# Designing a minibinder against a putative pre-16S rRNA nuclease

The target was a putative pre-16S rRNA nuclease from a candidate division WOR-3 bacterium.

Target sequence: MIPHCWEHTILPMKKERFGRVLAVDYGKKRVGLAWSDEMRLVVTPLKAFDNDETLMQRLISLIKENNVTEVVFGIPIRMSGEEGEIAEEIREFAHELSKRVPGVVVDFFDESLTSKDAETLFRAKHGRHPVGKKDKYLVDSYSAAILLEEFLRRDEDF

Starting binder: QMSKKEKIKLVKSAVKKVKNYLKNGDEESAKKEYKDFKKKVSSDPQLQKLVKIGEEYAKRQARSGKYPKSFLKVLEYGNSQ

In silico complex, binder last:
Amino acid sequence: MIPHCWEHTILPMKKERFGRVLAVDYGKKRVGLAWSDEMRLVVTPLKAFDNDETLMQRLISLIKENNVTEVVFGIPIRMSGEEGEIAEEIREFAHELSKRVPGVVVDFFDESLTSKDAETLFRAKHGRHPVGKKDKYLVDSYSAAILLEEFLRRDEDF
Amino acid sequence: QMSKKEKIKLVKSAVKKVKNYLKNGDEESAKKEYKDFKKKVSSDPQLQKLVKIGEEYAKRQARSGKYPKSFLKVLEYGNSQ
């Protein structure tokens, strides 16, 4: 006789998950970053990283040191050509990360669903066009923040 | 005795209740709910920190037009105590 109320029906608490979400806007040369607070309500852009051989370890450290519980990668699902190559690279990188941070949820978000432009946000915030390396890194950070805001809006029950 | 997860749920539920009253045009119930909730959590520093996050979020949503503008009045009322 098996009790009907046995605790084998526990589903992931995706809509009720808590803890920081780290958004990764993965590019060939640079990686834009942003994260949420522990209530997943307020998004903060983070300093972008170079996409080099230190990236994986730097992300692992960021995740572990800041109690990140979910990582979302932006991915160009509805594009073809060059974007198809980057989508495959993103999926491979995310898969390796998931093995290195067990217990952290790794998700993807279709970048075509975003309605805001990182350069427009940059101009609104700084009153000028982005110029040079430092500004490119900031635009990458804003891109990640836009991605994360759209991702969290999907999971909002408010 | 509440876990952090439970405290987060409590604060989010409070924001949702106030939002719903305001969507229905019931500003007085919204003010009462917010005042009562702040009193309920006044002795828990962790809940107070979470409430501040919820307040910041609600302000941003009201200013952007996603939440009723009257949310700003409710937050002002509860903080002028």
């Amino acid at each position: 006789m098996i009790p009907h109320c046995w605790e084998h029906t526990i589903l992931p608490m995706k809509k009720e998950r808590f803890g920081r979400v780290l958004a990764v806007d993965y590019g060939k040369k640079r990686v834009g970053l942003a994260w949420s607070d522990e209530m997943r309500l307020v998004v903060t852009p983070l300093k972008a990283f170079d996409n080099d051989e230190t990236l994986m370890q730097r992300l692992i450290s960021l995740i572990k040191e800041n109690n990140v519980t979910e990582v979302v990668f932006g991915i160009p699902i509805r594009m073809s050509g060059e974007e198809g190559e980057i989508a495959e690279e993103i999926r491979e990188f995310a898969h390796e990360l998931s093995k290195r941070v067990p217990g952290v949820v790794v998700d993807f978000f279709d970048e075509s669903l975003t309605s805001k432009d990182a350069e427009t946000l940059f101009r609104a915030k700084h009153g000028r066009h982005p110029v040079g390396k430092k500004d490119k890194y900031l635009v990458d950070s804003y891109s990640a923040a836009i991605l994360l805001e759209e991702f969290l809006r999907r999971d909002e029950d408010f | 005795q509440m876990s952090k997860k439970e405290k987060i749920k409590l604060v989010k539920s409070a924001v949702k209740k106030v939002k719903n009253y305001l969507k229905n045009g019931d500003e007085e119930s919204a003010k009462k709910e917010y005042k009562d909730f702040k009193k309920k959590v006044s002795s828990d520093p962790q809940l107070q920190k979470l409430v501040k996050i919820g307040e910041e979020y609600a302000k941003r949503q009201a200013r952007s037009g996603k939440y009723p503008k009257s949310f700003l009045k409710v937050l002002e009322y509860g903080n002028s105590q």

All structures and binding effects described here are model predictions, not experimental findings.

## Binder helices 1 and 3

Round 1 combined I8→G and K12→L in binder helix 1 with I53→F and E56→R in helix 3. The starting binder could not be placed reliably on the target, so the old residues had no assignable contacts. The variant came out about level by the score, and the start remained the working design. Its placement was also uncertain, which left little to infer about any one position.

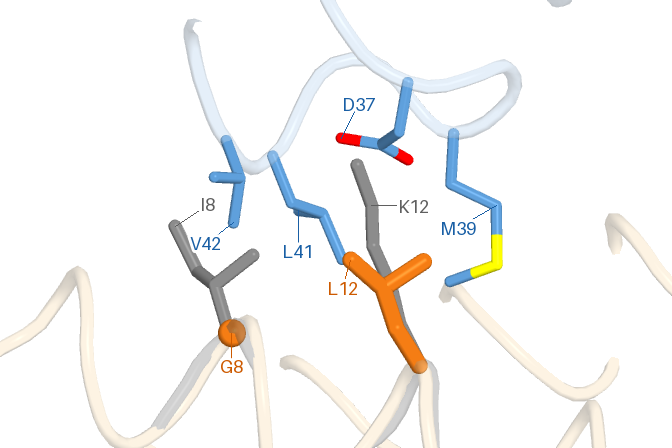
K12→L and I8→G, with the old binder laid onto the new pose, showing old side chains in gray, new ones in orange and target D37, M39, L41 and V42 in blue. Here and below, any dashes link polar atoms that lie close in one sampled model; the text goes by what most predictions agree on, which may be fewer bonds.

Round 2 tried G54→A in helix 3, again with no known partner for the old residue. The prediction hardly moved, and glycine stayed. Alanine generally stabilizes a helix relative to glycine, but no definite binding mode emerged.

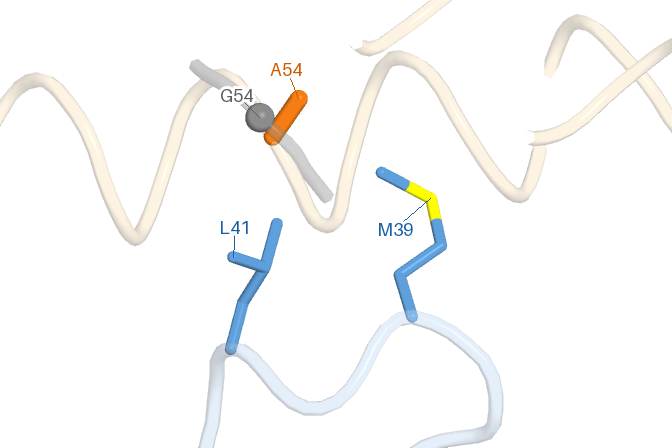
G54→A, shown with target M39 and L41.

In round 3, Y57→L replaced a helix 3 aromatic ring, whose contacts were undefined, with a smaller branched side chain. This was a predicted loss and was dropped. The ring may have offered useful surface, though neither version had a pose dependable enough to show it.

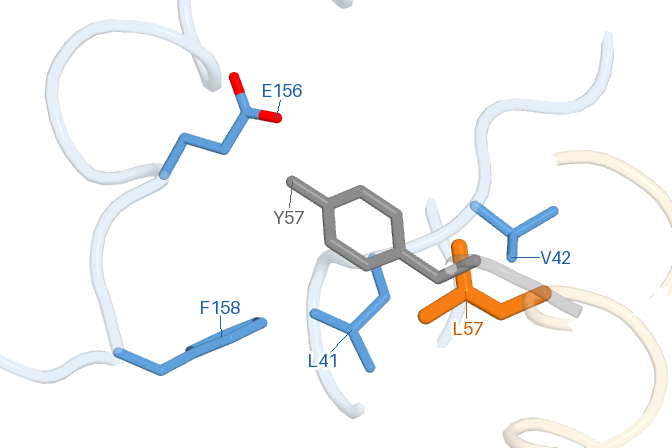
Y57→L, shown with target L41, V42, E156 and F158.

Round 4 removed two charges with no established partners, through K5→M in helix 1 and E56→A in helix 3. There was no appreciable predicted change, so neither was kept. The binder's position remained unresolved.

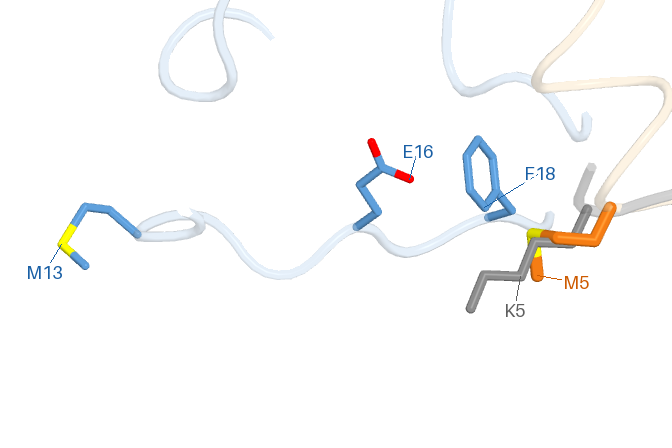
K5→M, with target M13, E16 and F18.

Round 5 made K9→S, K12→S and K19→R in helix 1 and I53→L in helix 3, all at positions without assignable contacts. The variant was inferior by the score and was discarded. Serine is a poorer helix former than lysine, which might have contributed, but there was no trustworthy interface to explain the result.

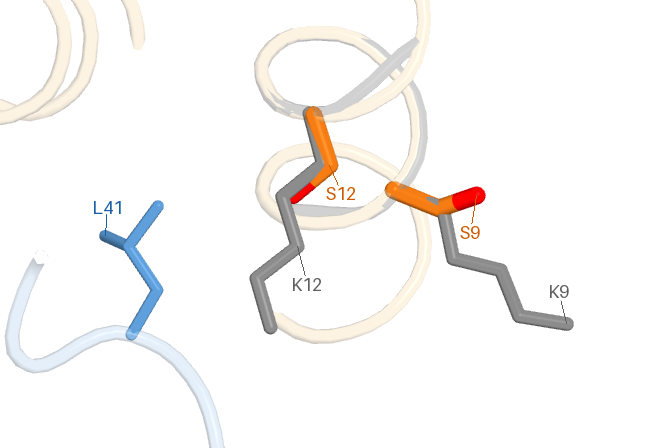
K12→S and K9→S, with target L41 and the old binder laid onto the new pose.

Round 6 paired two conservative substitutions, K5→R in helix 1 and L50→M in helix 3, still without known contacts for either original. The result was roughly a tie, and the start stayed in place. This variant also lacked a well-defined pose.

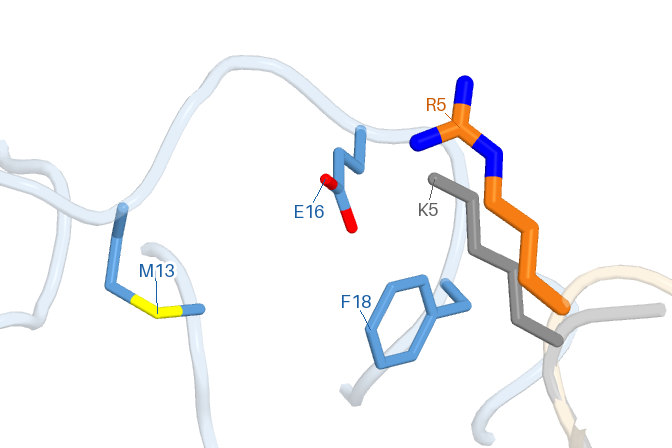
K5→R, with target M13, E16 and F18.

Round 7 introduced V15→L and K17→R in helix 1, where neither old residue had an identifiable partner. The predicted gain was large, and the variant became the working design. The binder now had a credible pose, with its L15 resting against F158, the target's last residue, while its R17 made no lasting target contact. Leucine reaches farther than valine and favors helices more, so it is the likelier cause, although the two substitutions were never separated.

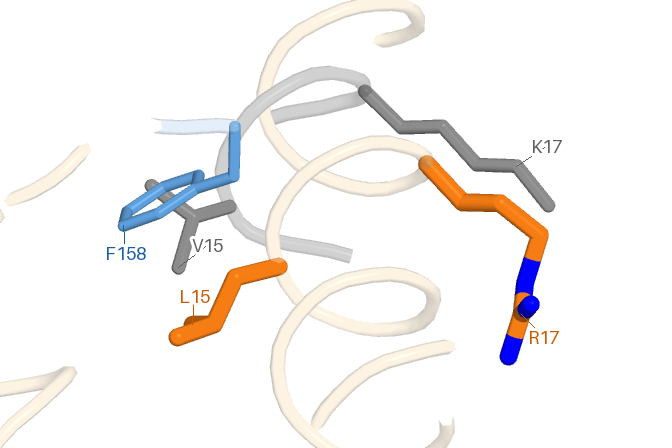
V15→L and K17→R, shown with target F158.

## The target's C-terminal tail

Round 8 tested K16→V in helix 1 with R60→L in helix 3. Binder K16 had formed a salt bridge with target E156 and lain against F158, while binder R60 only grazed target V42. The pair proved inferior by the score and was not kept.

V16 still touched target F158, but the salt bridge was gone and L60 had no stable partner. The pose shifted, separating binder I8 from target E38 and breaking the polar links from binder K19 and Y57 to target D157. Lysine probably suits position 16 because it offers both a hydrocarbon stem for the aromatic ring and a positive tip for the acidic tail, though R60→L may share the blame.

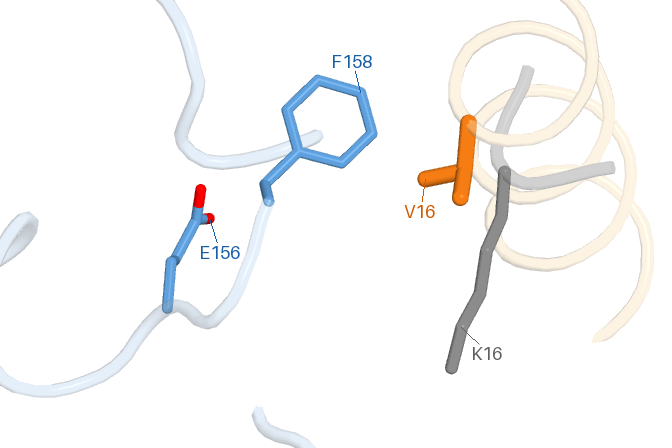
K16→V, with target E156 and F158.

Round 9 brought together K5→E, K35→L, L50→F and Y57→F. Binder K5 had touched target F18, K35 in helix 2 had no persistent target contact, and L50 sat against target M39. Binder Y57 had contacted target L41, D157 and F158, with a hydrogen bond to D157. The combination was superior by the score, and all four entered the working design.

E5 and F50 kept their predecessors' partners, and L35 stayed out of the interface. F57 gave up the hydrogen bond but retained the packing and added target R153, while binder K19 lost its salt bridge to target D157. A better fit of the aromatic rings may have outweighed those polar losses, but no single substitution can take the credit.

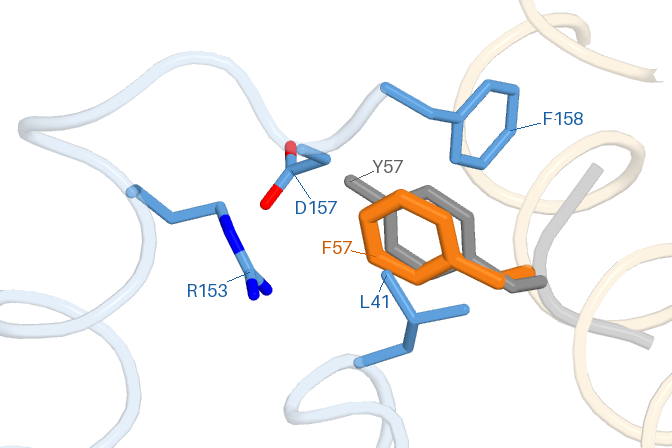
Y57→F, with target L41, R153, D157 and F158.

## The target loops around M39 and F18

Round 10 combined K9→R in helix 1 with I53→P in helix 3. Binder K9 had just brushed target E16, whereas I53 had packed against target D37 and M39. A large predicted loss followed, and both were rejected.

R9 reached target F18, and P53 touched D37 and V42 but no longer M39. Binder K19 traded its hydrogen bond to the target F158 backbone for a salt bridge with D157, and binder F57 lost target R153. New contacts from binder K66 to target E156 and binder E56 to target V42 did not compensate. Proline is the main suspect, since it lacks the amide hydrogen needed in the middle of a helix.

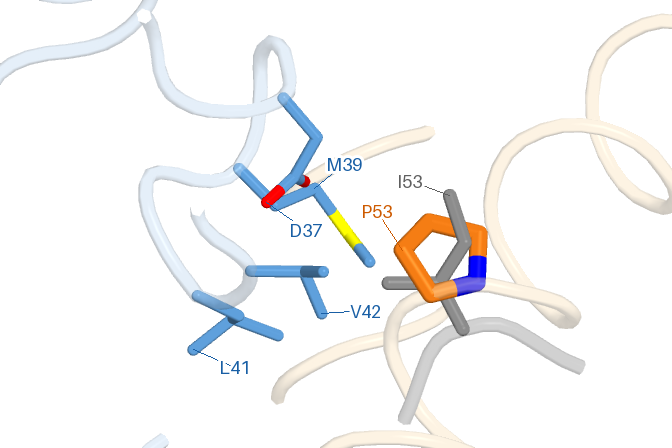
I53→P, with target D37, M39, L41 and V42.

Round 11 tried K12→L alone. This helix 1 lysine had donated a hydrogen bond to the backbone of target M39 while lying against M39, L41 and F158. By the score the variant was far inferior, so lysine stayed.

L12 touched only M39, and the binder took a different pose. Lysine's length and polar tip apparently let it tie the target's loop and tail together in a way leucine could not. The same substitution had been part of the neutral first round, when there was perhaps no settled interface to disrupt.

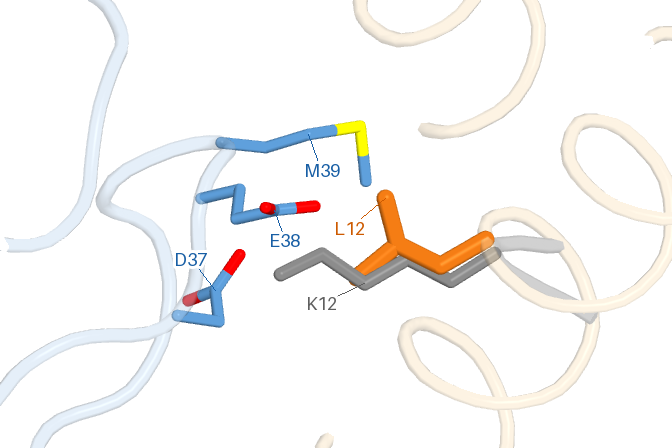
K12→L, with target D37, E38 and M39 and the old binder laid onto the new pose.

Round 12 made I8→M, F50→K, I53→Y and F57→M. Binder I8 had contacted target F18, E38 and M39, with F50 also on M39 and I53 on D37 and M39. Binder F57 had spanned target L41, R153, D157 and F158. The predicted loss was large, and the working design was unchanged.

The variant could no longer be placed with confidence. Putting a charge beside target M39, reshaping its other neighbors and removing the ring at binder position 57 plausibly dismantled the hydrophobic center of the interface, although the individual costs are unknown.

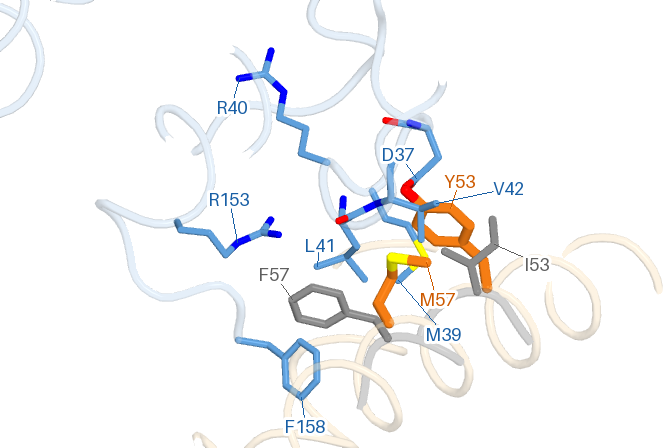
F57→M and I53→Y, with the variant laid onto the earlier pose and target D37, M39, R40, L41, V42, R153 and F158 drawn.

Round 13 applied K9→V to the binder lysine that skimmed target E16. It produced neither a clear predicted gain nor a loss and was not adopted. V9 packed against target F18, binder K12 gained a salt bridge with target E16, and binder E56 met target V42, so extra contacts did not guarantee a benefit. The tolerance at position 9 also supports proline as the likelier problem in round 10.

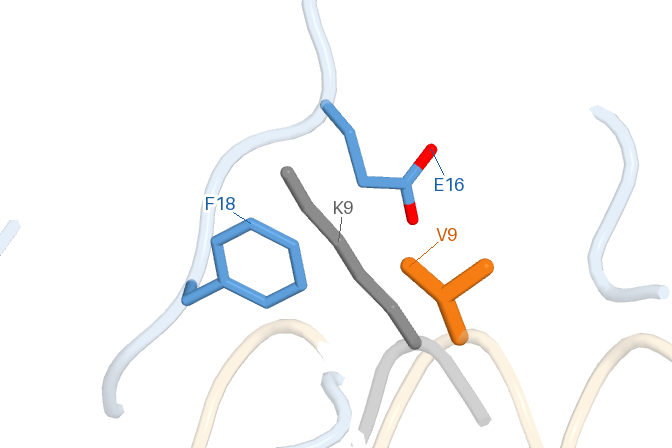
K9→V, with target E16 and F18.

## The surface from target V42 to F158

Round 14 tested E56→I in helix 3, where the glutamate had no consistent contact with the target. The substitution gave a predicted gain and joined the working design. I56 made only glancing contact with target V42, too little to explain the result by itself. Removing a negative charge near an acidic surface might have helped, although arginine and alanine here had brought no gain in the early, poorly placed combinations.

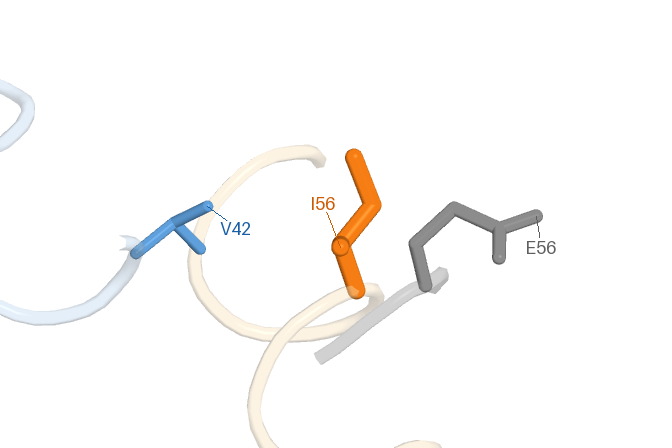
E56→I, shown with target V42.

Round 15 paired K19→L with F50→M. Binder K19 had hydrogen-bonded to the backbone of target F158, and binder F50 had rested on target M39. This variant was far inferior by the score and was set aside.

No reliable pose remained. Leucine's side chain cannot donate a hydrogen bond, and methionine lacks phenylalanine's broad, rigid face, so the pair may have loosened the modelled hold on tail and loop at once. Either substitution could have dominated.

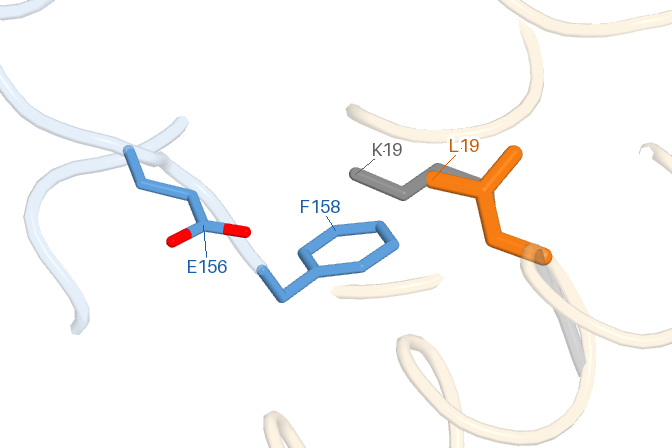
K19→L, with target E156 and F158 and the variant laid onto the earlier pose.

Round 16 made F57→Q and R60→M in helix 3. Binder F57 had packed against target L41, R153, D157 and F158, while R60 lightly touched target V42 and V43. The outcome was a large predicted loss, and neither was retained.

Q57 kept only target L41, and M60 just reached target E149. In the shifted pose, binder K12, L15 and Y67 all lost target F158, and binder K66 came close to the similarly charged target R153. The ring at position 57 probably organized the packing around F158, which fits the losses in the variants carrying leucine or methionine there, though R60→M may also have contributed.

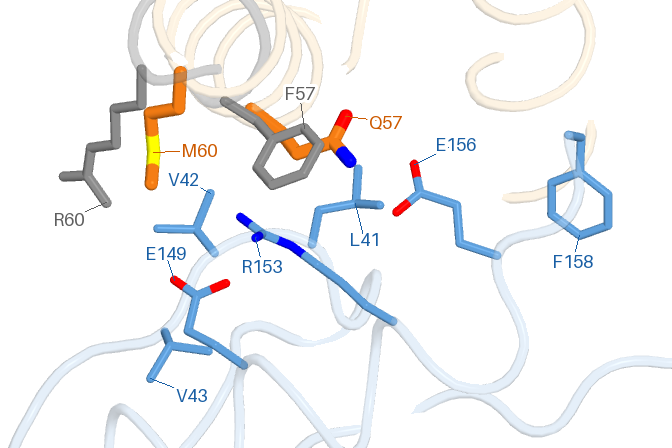
F57→Q and R60→M, with target L41, V42, V43, E149, R153, E156 and F158.

## The whole interface

The best design overall came from round 14 and carried K5→E, V15→L, K17→R, K35→L, L50→F, E56→I and Y57→F. It was far superior to the start by the score, and its interface was predicted with confidence.

Final binder: QMSKEEKIKLVKSALKRVKNYLKNGDEESAKKEYLDFKKKVSSDPQLQKFVKIGEIFAKRQARSGKYPKSFLKVLEYGNSQ

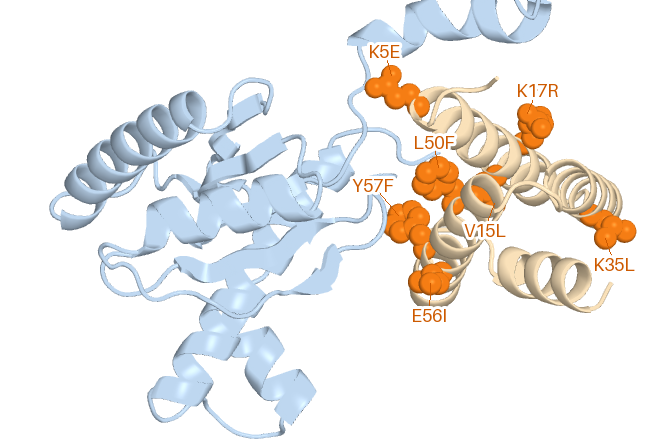
The final complex, with the target pale blue, the binder pale orange and side chains that differ from the start as orange spheres.

The predictions favored hydrophobic packing around two target residues, M39 and F158. Binder I8, V11, F50 and I53 surrounded M39, with I8 and E5 also reaching target F18. Binder L15, F57 and the loop residue Y67 gathered around F158. The preferred pattern was aliphatic side chains at 8, 15 and 53 and aromatic rings at 50 and 57, though most of that evidence came from combined substitutions.

Around this center, the predictions favored lysines. Binder K12 bridged both patches and hydrogen-bonded to the target M39 backbone, K16 paired with target E156, and K19 hydrogen-bonded to the target F158 backbone. Binder K4 and K49, which were never varied, formed salt bridges with target E38. At the edges, position 9 tolerated valine, and position 56 did better with isoleucine than with glutamate.

The clearest substitution to avoid was leucine in place of binder K12. The predictions also disfavored variants with aliphatic residues at 16 or 19, a charge at 50, proline within helix 3 or a nonaromatic residue at 57.